# Reading the interface of a minibinder against a DUF5131 family protein

The binder covers an exposed strand of its target, a DUF5131 family protein from Burkholderia sp. BDU5, along with nearby hydrophobic side chains and charged loops. The 74-residue minibinder lays its first strand alongside the target's and brings two helices against the neighbouring surface.

Target sequence: TGNWRTHEGKRQFECRRPDDGGLHWVIVGGESGADARPMHPDWARDLRDQCAAAGVPFLFKQWGEWAPGENCGGRPTRTERVADWFGDEWSFSTMTPGEHDGLSYDDEPTVYRVGKKTAGRHLDGRTHDEFPEPR

Starting binder: QRLPGGVRAMFPPYTDDPELYELLAEIAESGDFDERPEALRARGVELSVRRDEDGRIIEIHVDAFDAELLAELQ

The two are predicted to dock like this:
């Protein structure tokens, strides 16, 4: 909920927290850009599942620069940056196809820096585009 | 609750204004999720952010915004 107001000659909507203090809509994504950090797929799943349990709309916007192998397409055709999760931190390396004939992308939680366009926004095989009901 | 580094979340407010709802939906679908808060503020959005221990943004809470300015960016 919120109120319209005029500020410096412009109309503004003042946002307020819900009456119960909960969330009304959650939009989640991974980071983009040169300094982007990987997102573990379980972190996205945890937020999705918490939203579902709470009845809160969940929208998964993007993986960002790093994506799990199922989002990377076929086989690697160039050197890829790789992040492997070891309990509480990422370990970074590279994968070069010429050294590993017949290789495919590994299963989760390994993620690859393939860029935002390639990484896309499919989480567990589909998009998540939940919107709150309009009022 | 603290989000892990590498995750970014946006928490749009609840609204009963249909025009405002449509603008929020368009920002969620078409806006650059990677935009820094400064870019959103320049577009008339008042927001609060939460940062991790590295100073990177992990949560964005929208406090207010200029609906006419946001509509023009579509």
């Amino acid at each position: 909920t919120g109120n319209w107001r005029t500020h410096e000659g412009k109309r503004q909507f003042e946002c307020r927290r819900p009456d119960d203090g909960g969330l009304h809509w959650v939009i989640v994504g991974g980071e983009s850009g040169a300094d982007a950090r990987p997102m573990h797929p379980d972190w996205a799943r945890d937020l999705r599942d918490q939203c579902a349990a709470a009845g809160v709309p969940f929208l998964f916007k993007q993986w960002g620069e790093w994506a799990p192998g199922e989002n990377c397409g076929g086989r690697p055709t160039r050197t890829e940056r790789v992040a492997d999760w070891f309990g509480d931190e990422w370990s970074f390396s590279t994968m070069t196809p010429g050294e590993h004939d017949g290789l495919s992308y590994d299963d989760e939680p390994t993620v690859y820096r393939v860029g935002k366009k390639t990484a896309g926004r499919h989480l567990d095989g589909r998009t998540h585009d939940e919107f709150p009901e309009p009022r | 609750q603290r989000l892990p580094g590498g995750v970014r979340a946006m928490f749009p407010p609840y609204t009963d204004d249909p025009e405002l709802y449509e603008l929020l939906a368009e920002i969620a679908e078409s806006g650059d999720f990677d935009e820094r808060p400064e870019a959103l503020r320049a577009r008339g959005v008042e927001l609060s952010v939460r940062r991790d221990e590295d100073g990177r943004i992990i949560e964005i809470h929208v406090d207010a915004f200029d609906a006419e300015l946001l509509a023009e960016l579509q």

Every structure and binding effect here is computed, not measured. Each step mutates the baseline, meaning the best binder so far.

## The paired strand and its surroundings

The first step combines R8G and Y21F. Binder Arg8 pairs its backbone with target Gly29, while Tyr21 hydrogen-bonds to target Pro132 and rests against Pro134. Predicted binding is sharply reduced, and no reliable pose emerges. Glycine may loosen the strand, though phenylalanine's missing hydroxyl could also contribute.

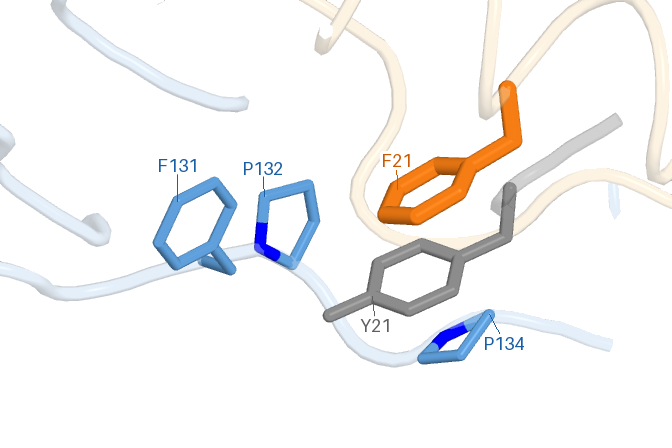
Y21F near target Phe131, Pro132 and Pro134, with the old side chain gray, the new one orange and target residues blue. Dashes in these pictures mark polar contacts in a single prediction; the text goes by what most predictions agree on, which may be fewer bonds.

Next come F33L and D52E. Binder Phe33 lies against target Ile27, Val28, Gly29, Lys61 and Gln62, and Asp52 forms a salt bridge with target Arg37. Predicted binding is essentially unchanged, so the baseline stays. Leucine keeps part of the packing, apparently enough, while binder positions 52 and 54 both lose their bridges.

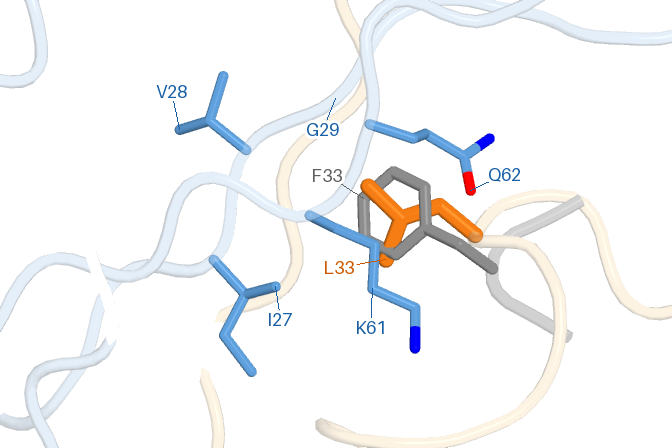
F33L beside target Ile27, Val28, Gly29, Lys61 and Gln62.

R8H, P12V and D32E alter the binder's partner for target Gly29, a proline resting on target Trp25 and Ile27, and an aspartate grazing target Lys116. The trio is predicted to strengthen binding and becomes the baseline. In a shifted pose, His8 adds packing on target Glu31, Val12 pairs with target His24 and Trp25, and Glu32 has no steady partner. Valine supplies the backbone NH that proline lacks, plausibly extending the sheet, though its contribution is not isolated.

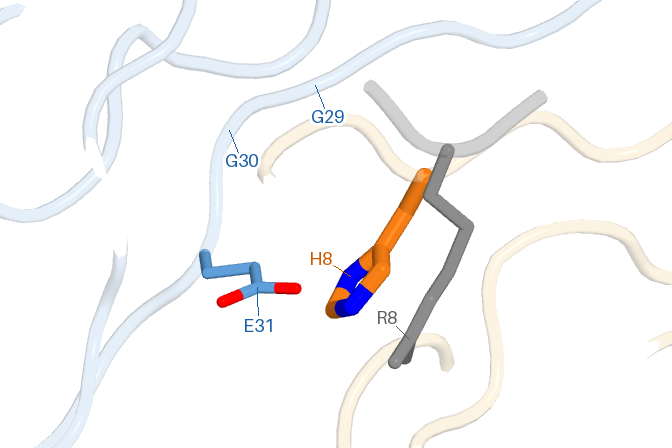
R8H beside target Gly29, Gly30 and Glu31.

A9D and E68K change light contacts: binder Ala9 brushes target Ile27 and Val28, and Glu68 brushes target Arg11. Predicted binding falls steeply, with no dependable pose. Aspartate may suit the hydrophobic strand poorly, and lysine could repel the arginine.

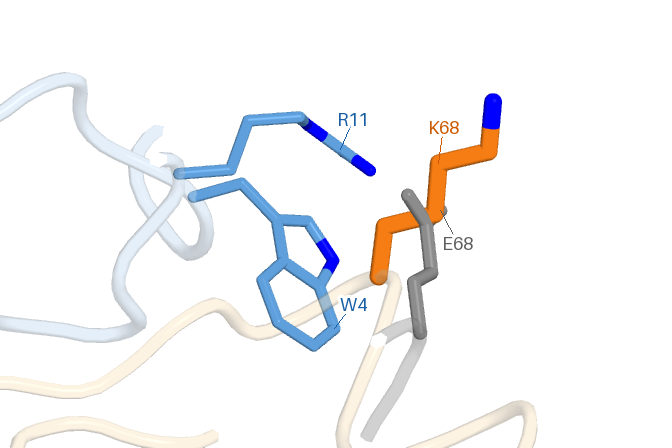
E68K near target Trp4 and Arg11, with the variant overlaid on the earlier pose.

In D17N and S30W, binder Asp17 packs against target Phe13, while Ser30 has no lasting contact. Predicted binding is improved, and both mutations carry forward. Neither new residue steadily touches the target, so the contacts leave this gain unexplained.

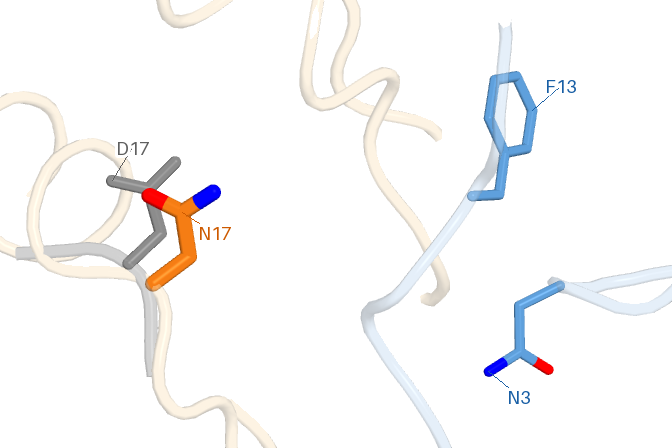
D17N near target Asn3 and Phe13.

H8T and M10I return to the strand, where binder His8 contacts target Gly29 and Glu31, and Met10 pairs with and packs against target Ile27. The pair is predicted to weaken binding. Both backbone pairings survive, but the pose shifts, position 8 leaves target Glu31, and binder Tyr14 loses its backbone bond to target Gly22. Threonine may be too short to replace the ring.

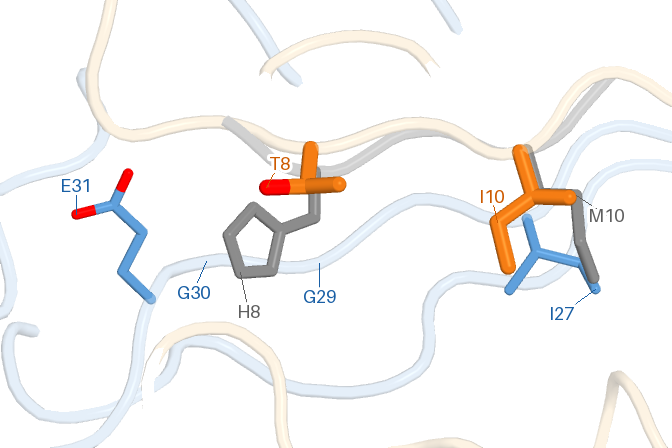
H8T and M10I along target Ile27, Gly29, Gly30 and Glu31.

G6S and F11W follow. The backbone of binder Gly6 bonds to target Glu31, and Phe11 sits against target Leu23, Val26 and Leu47. Predicted binding is greatly reduced. The binder moves, Ser6 loses the bond, and Trp11 keeps only target Leu23 and Val26. The loop may need glycine's flexibility, or the indole may be too bulky.

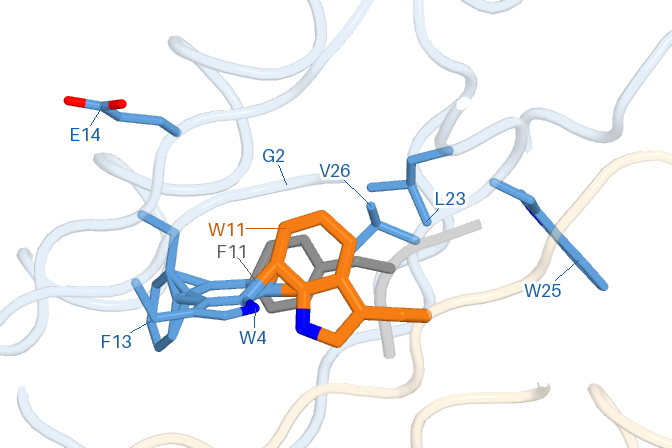
F11W among target residues including Phe13, Leu23, Trp25 and Val26.

## The helices and flanking loops

With D16L and E32K, binder Asp16 starts without a steady partner and Glu32 grazes target Lys116. This step is predicted to weaken binding considerably. Leu16 reaches target Arg135, Lys32 only skims target Ser32, and binder Leu24 and Ala28 lose packing on the target strand. A positive charge near target Lys116 is a plausible culprit.

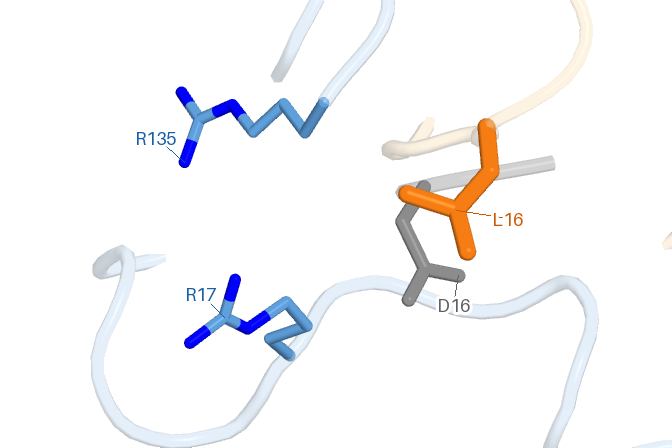
D16L near target Arg17 and Arg135.

R36F and L47V replace a binder arginine close to target Lys61 and a leucine with no regular contact. Predicted binding is improved, giving a new baseline. Phe36 packs on that lysine, while Val47 stays uninvolved. Binder Gly31 and Glu32 gain hydrogen bonds to target Lys61 and Ser32, respectively. Swapping repulsion for a ring against lysine's hydrocarbon stem probably helps.

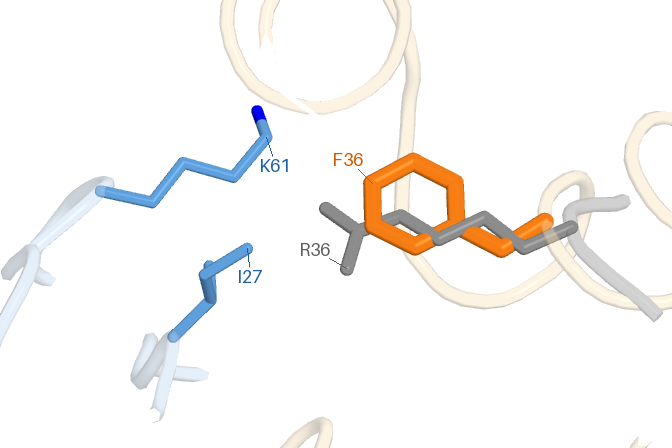
R36F beside target Ile27 and Lys61.

The next step makes L24F, V62S and D63S. Binder Leu24 rests on target Trp25, Val62 has no steady contact, and Asp63 grazes target Cys15. Predicted binding is reduced. Phe24 still meets the tryptophan and neither serine engages, but the pose shifts and binder Glu32 loses its bond to target Gln62. Serine in place of valine may destabilize the binder's own sheet.

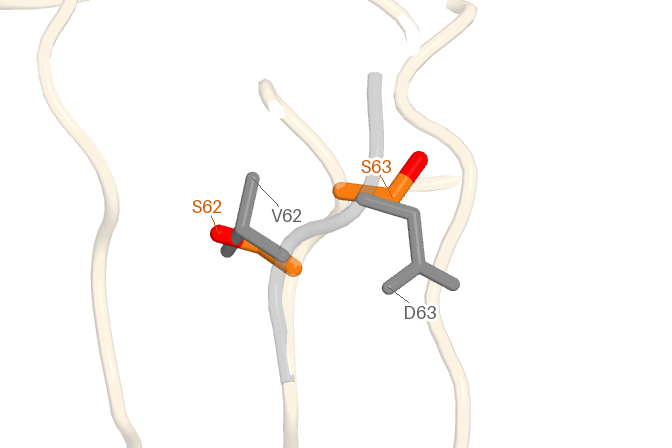
D63S and V62S, with the old binder overlaid on the new pose and no target residue near enough to draw.

For D16Q and F65W, binder Asp16 skims target Thr1 and Phe65 packs against target Phe13. Predicted binding hardly moves, and neither mutation is kept. Gln16 brushes target Arg135 and Trp65 only brushes target Phe13, suggesting some tolerance at these edges.

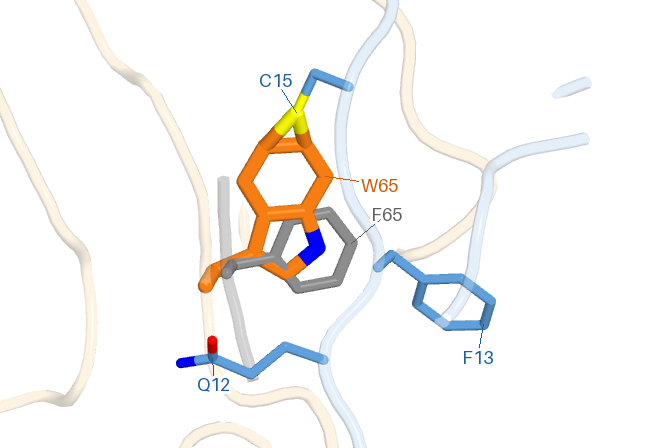
F65W near target Gln12, Phe13 and Cys15.

## Packing and charge around the central strand

M10F, F11M and A67V involve binder Met10 on target Ile27, Phe11 on target Leu23 and Val26, and Ala67, which has no steady partner. Together they are predicted to weaken binding markedly. Phe10 preserves its contacts and Val67 makes none, but Met11 merely grazes target Trp25. Losing phenylalanine's fit is the likeliest cause, consistent with the F11W step.

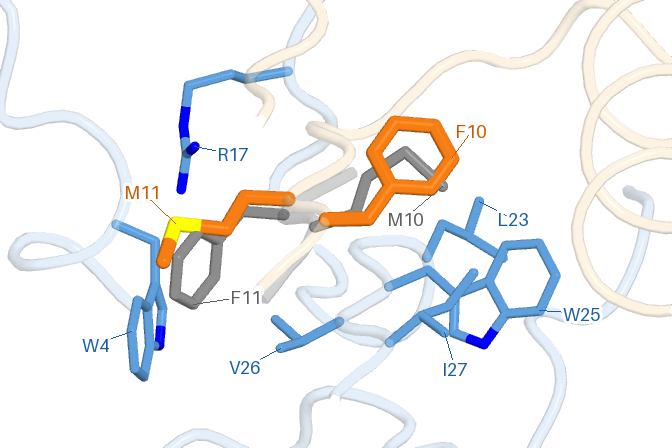
M10F and F11M near target Leu23, Trp25, Val26 and Ile27.

H8A and F36K remove binder rings that lie against target Glu31 and Lys61, respectively. Predicted binding is reduced. Ala8 retains only its backbone pairing, and Lys36 puts a positive charge beside target Lys61 again. Both echo earlier steps, so either could be responsible.

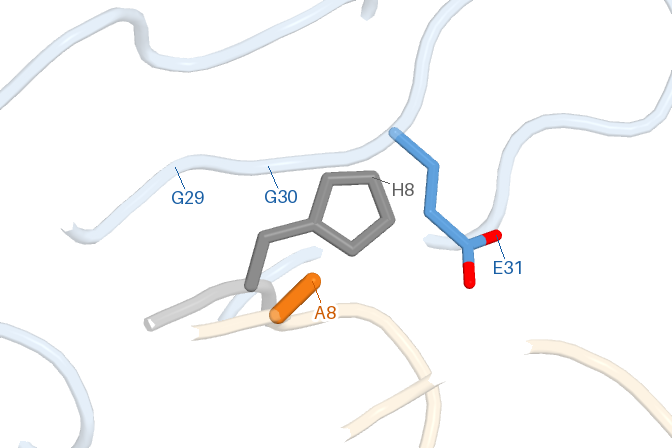
H8A beside target Gly29, Gly30 and Glu31.

Then come E32R and H61E. Binder Glu32 now hydrogen-bonds to target Ser32 and Gln62 and forms a salt bridge with target Lys116, while His61 has no lasting contact. Predicted binding drops substantially. Glu61 gains a bridge to target Arg16, but Arg32 loses its partners and binder Phe33 loses its packing. As with E32K, charge reversal probably disrupts this corner.

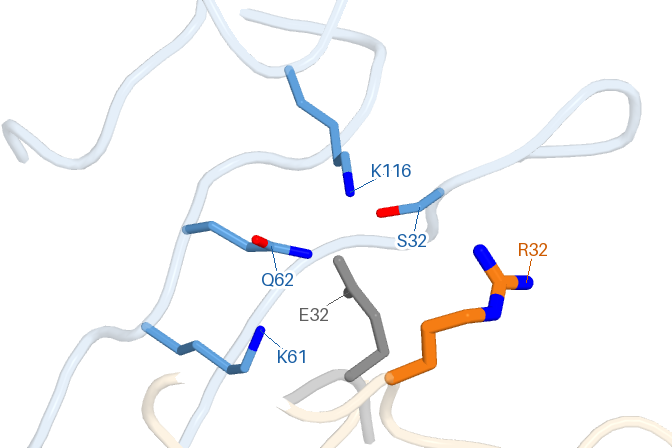
E32R near target Ser32, Lys61, Gln62 and Lys116.

V7Y and F33D change binder Val7, which touches target Met39, and Phe33, which covers target Ile27, Val28 and Lys61. Predicted binding is much reduced. Tyr7 adds target Val28, Trp43 and Leu47 to its contacts, whereas Asp33 holds nothing steadily. Since leucine was tolerated at 33, that site probably needs hydrophobic bulk, although tyrosine could also crowd its surroundings.

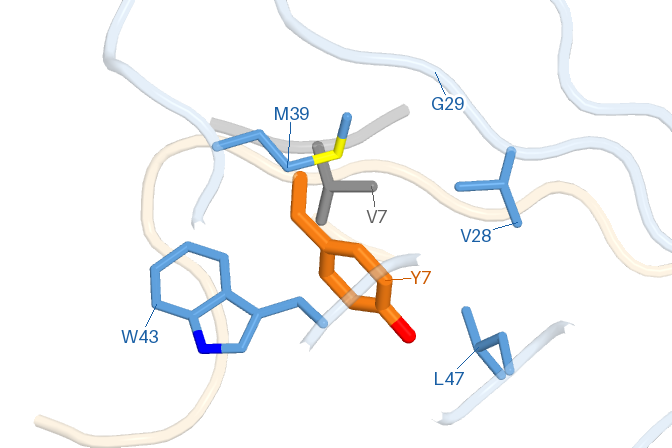
V7Y among target Val28, Gly29, Met39, Trp43 and Leu47.

## The binder's outer strands and first loop

In V62G and F65L, binder Val62 has no steady target partner and Phe65 leans on target Phe13. The step is predicted to weaken binding. Neither replacement holds a contact, and the shifted pose pulls binder Ala28 from target Ile27 and Lys61. As with V62S, the binder's sheet may lose support.

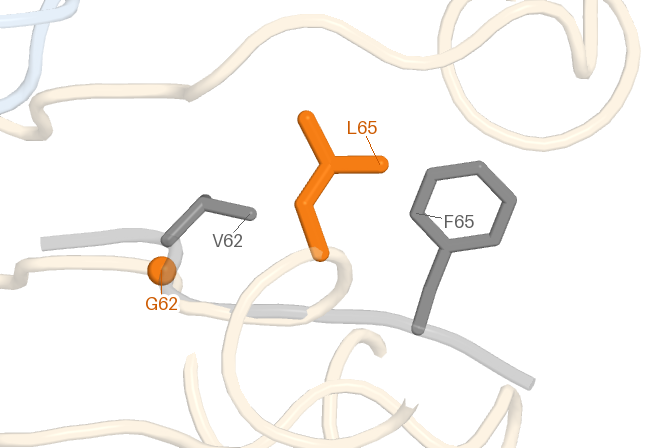
F65L and V62G, with the old binder overlaid on the new pose and no target residue within drawing range.

E46W and A67Q replace binder Glu46, which grazes target Gln12, and the uninvolved Ala67. Predicted binding is about the same, leaving the baseline in place. Trp46 finds no partner, Gln67 brushes target Gln12, and binder Glu68 gains a salt bridge with target Arg11. These peripheral contacts seem to matter little.

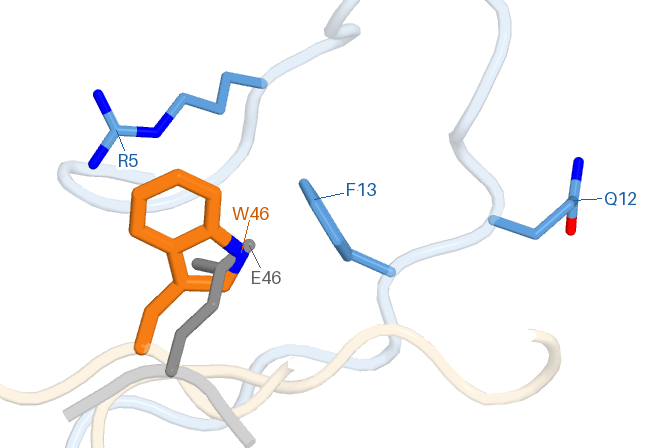
E46W near target Arg5, Gln12 and Phe13.

G5P, G6R and D52E affect binder Gly5, lightly touching target Trp43 and nearby residues, Gly6, bonded to target Glu31, and Asp52, bridged to target Arg37. Predicted binding is severely reduced. Pro5 and Arg6 pack on target Trp43 and Glu52 keeps the bridge, but position 6 loses its bond and binder Phe33 leaves target Ile27 and Val28. With D52E tolerated earlier, the lost glycines are the stronger suspects.

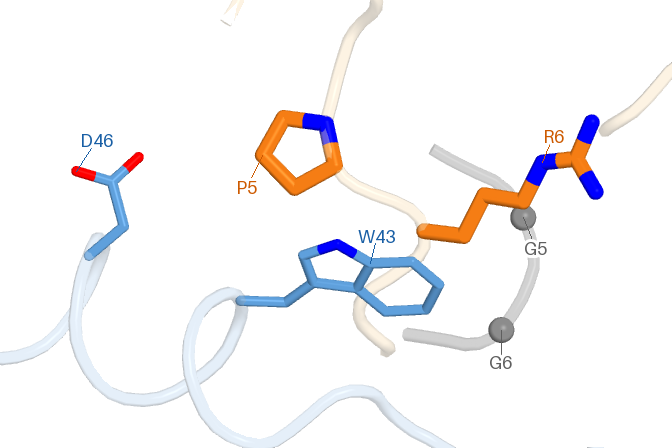
G6R and G5P near target Trp43 and Asp46, with the old binder overlaid on the new pose.

## What the target wants

The best design carries R8H, P12V, D17N, S30W, D32E, R36F and L47V. It is predicted to bind far more strongly than the start, with a confidently modelled interface.

Final binder: QRLPGGVHAMFVPYTDNPELYELLAEIAEWGEFDEFPEALRARGVEVSVRRDEDGRIIEIHVDAFDAELLAELQ

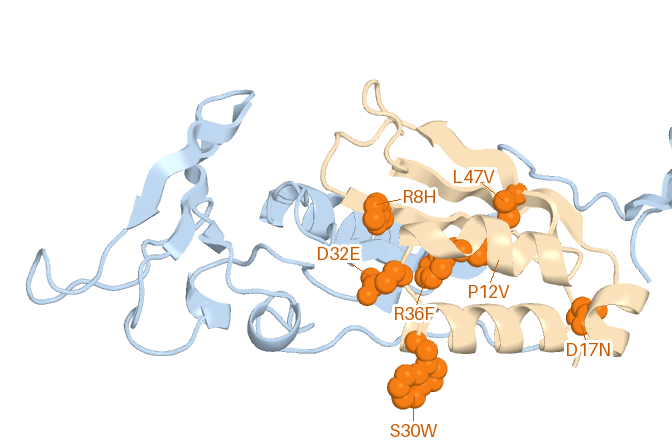
The final complex, with the target pale blue, the binder pale orange and side chains that differ from the start as orange spheres.

The predictions favor continuous backbone pairing, with binder His8, Met10, Val12 and Tyr14 running along the target from Gly29 to Gly22. They favor a strand-forming residue with a backbone NH at binder position 12, histidine at 8, phenylalanine at 11 against target Leu23 and Val26, and glycine at 6.

Around target Lys61 and Lys116, they favor an acidic binder residue at 32, a hydrophobic one at 33, and an uncharged ring at 36. Designs fare worse with lysine or arginine at 32 or 36, aspartate at 9 or 33, or serine or glycine at 62. Because every step combines mutations, these preferences remain inferences, firmest where several steps agree.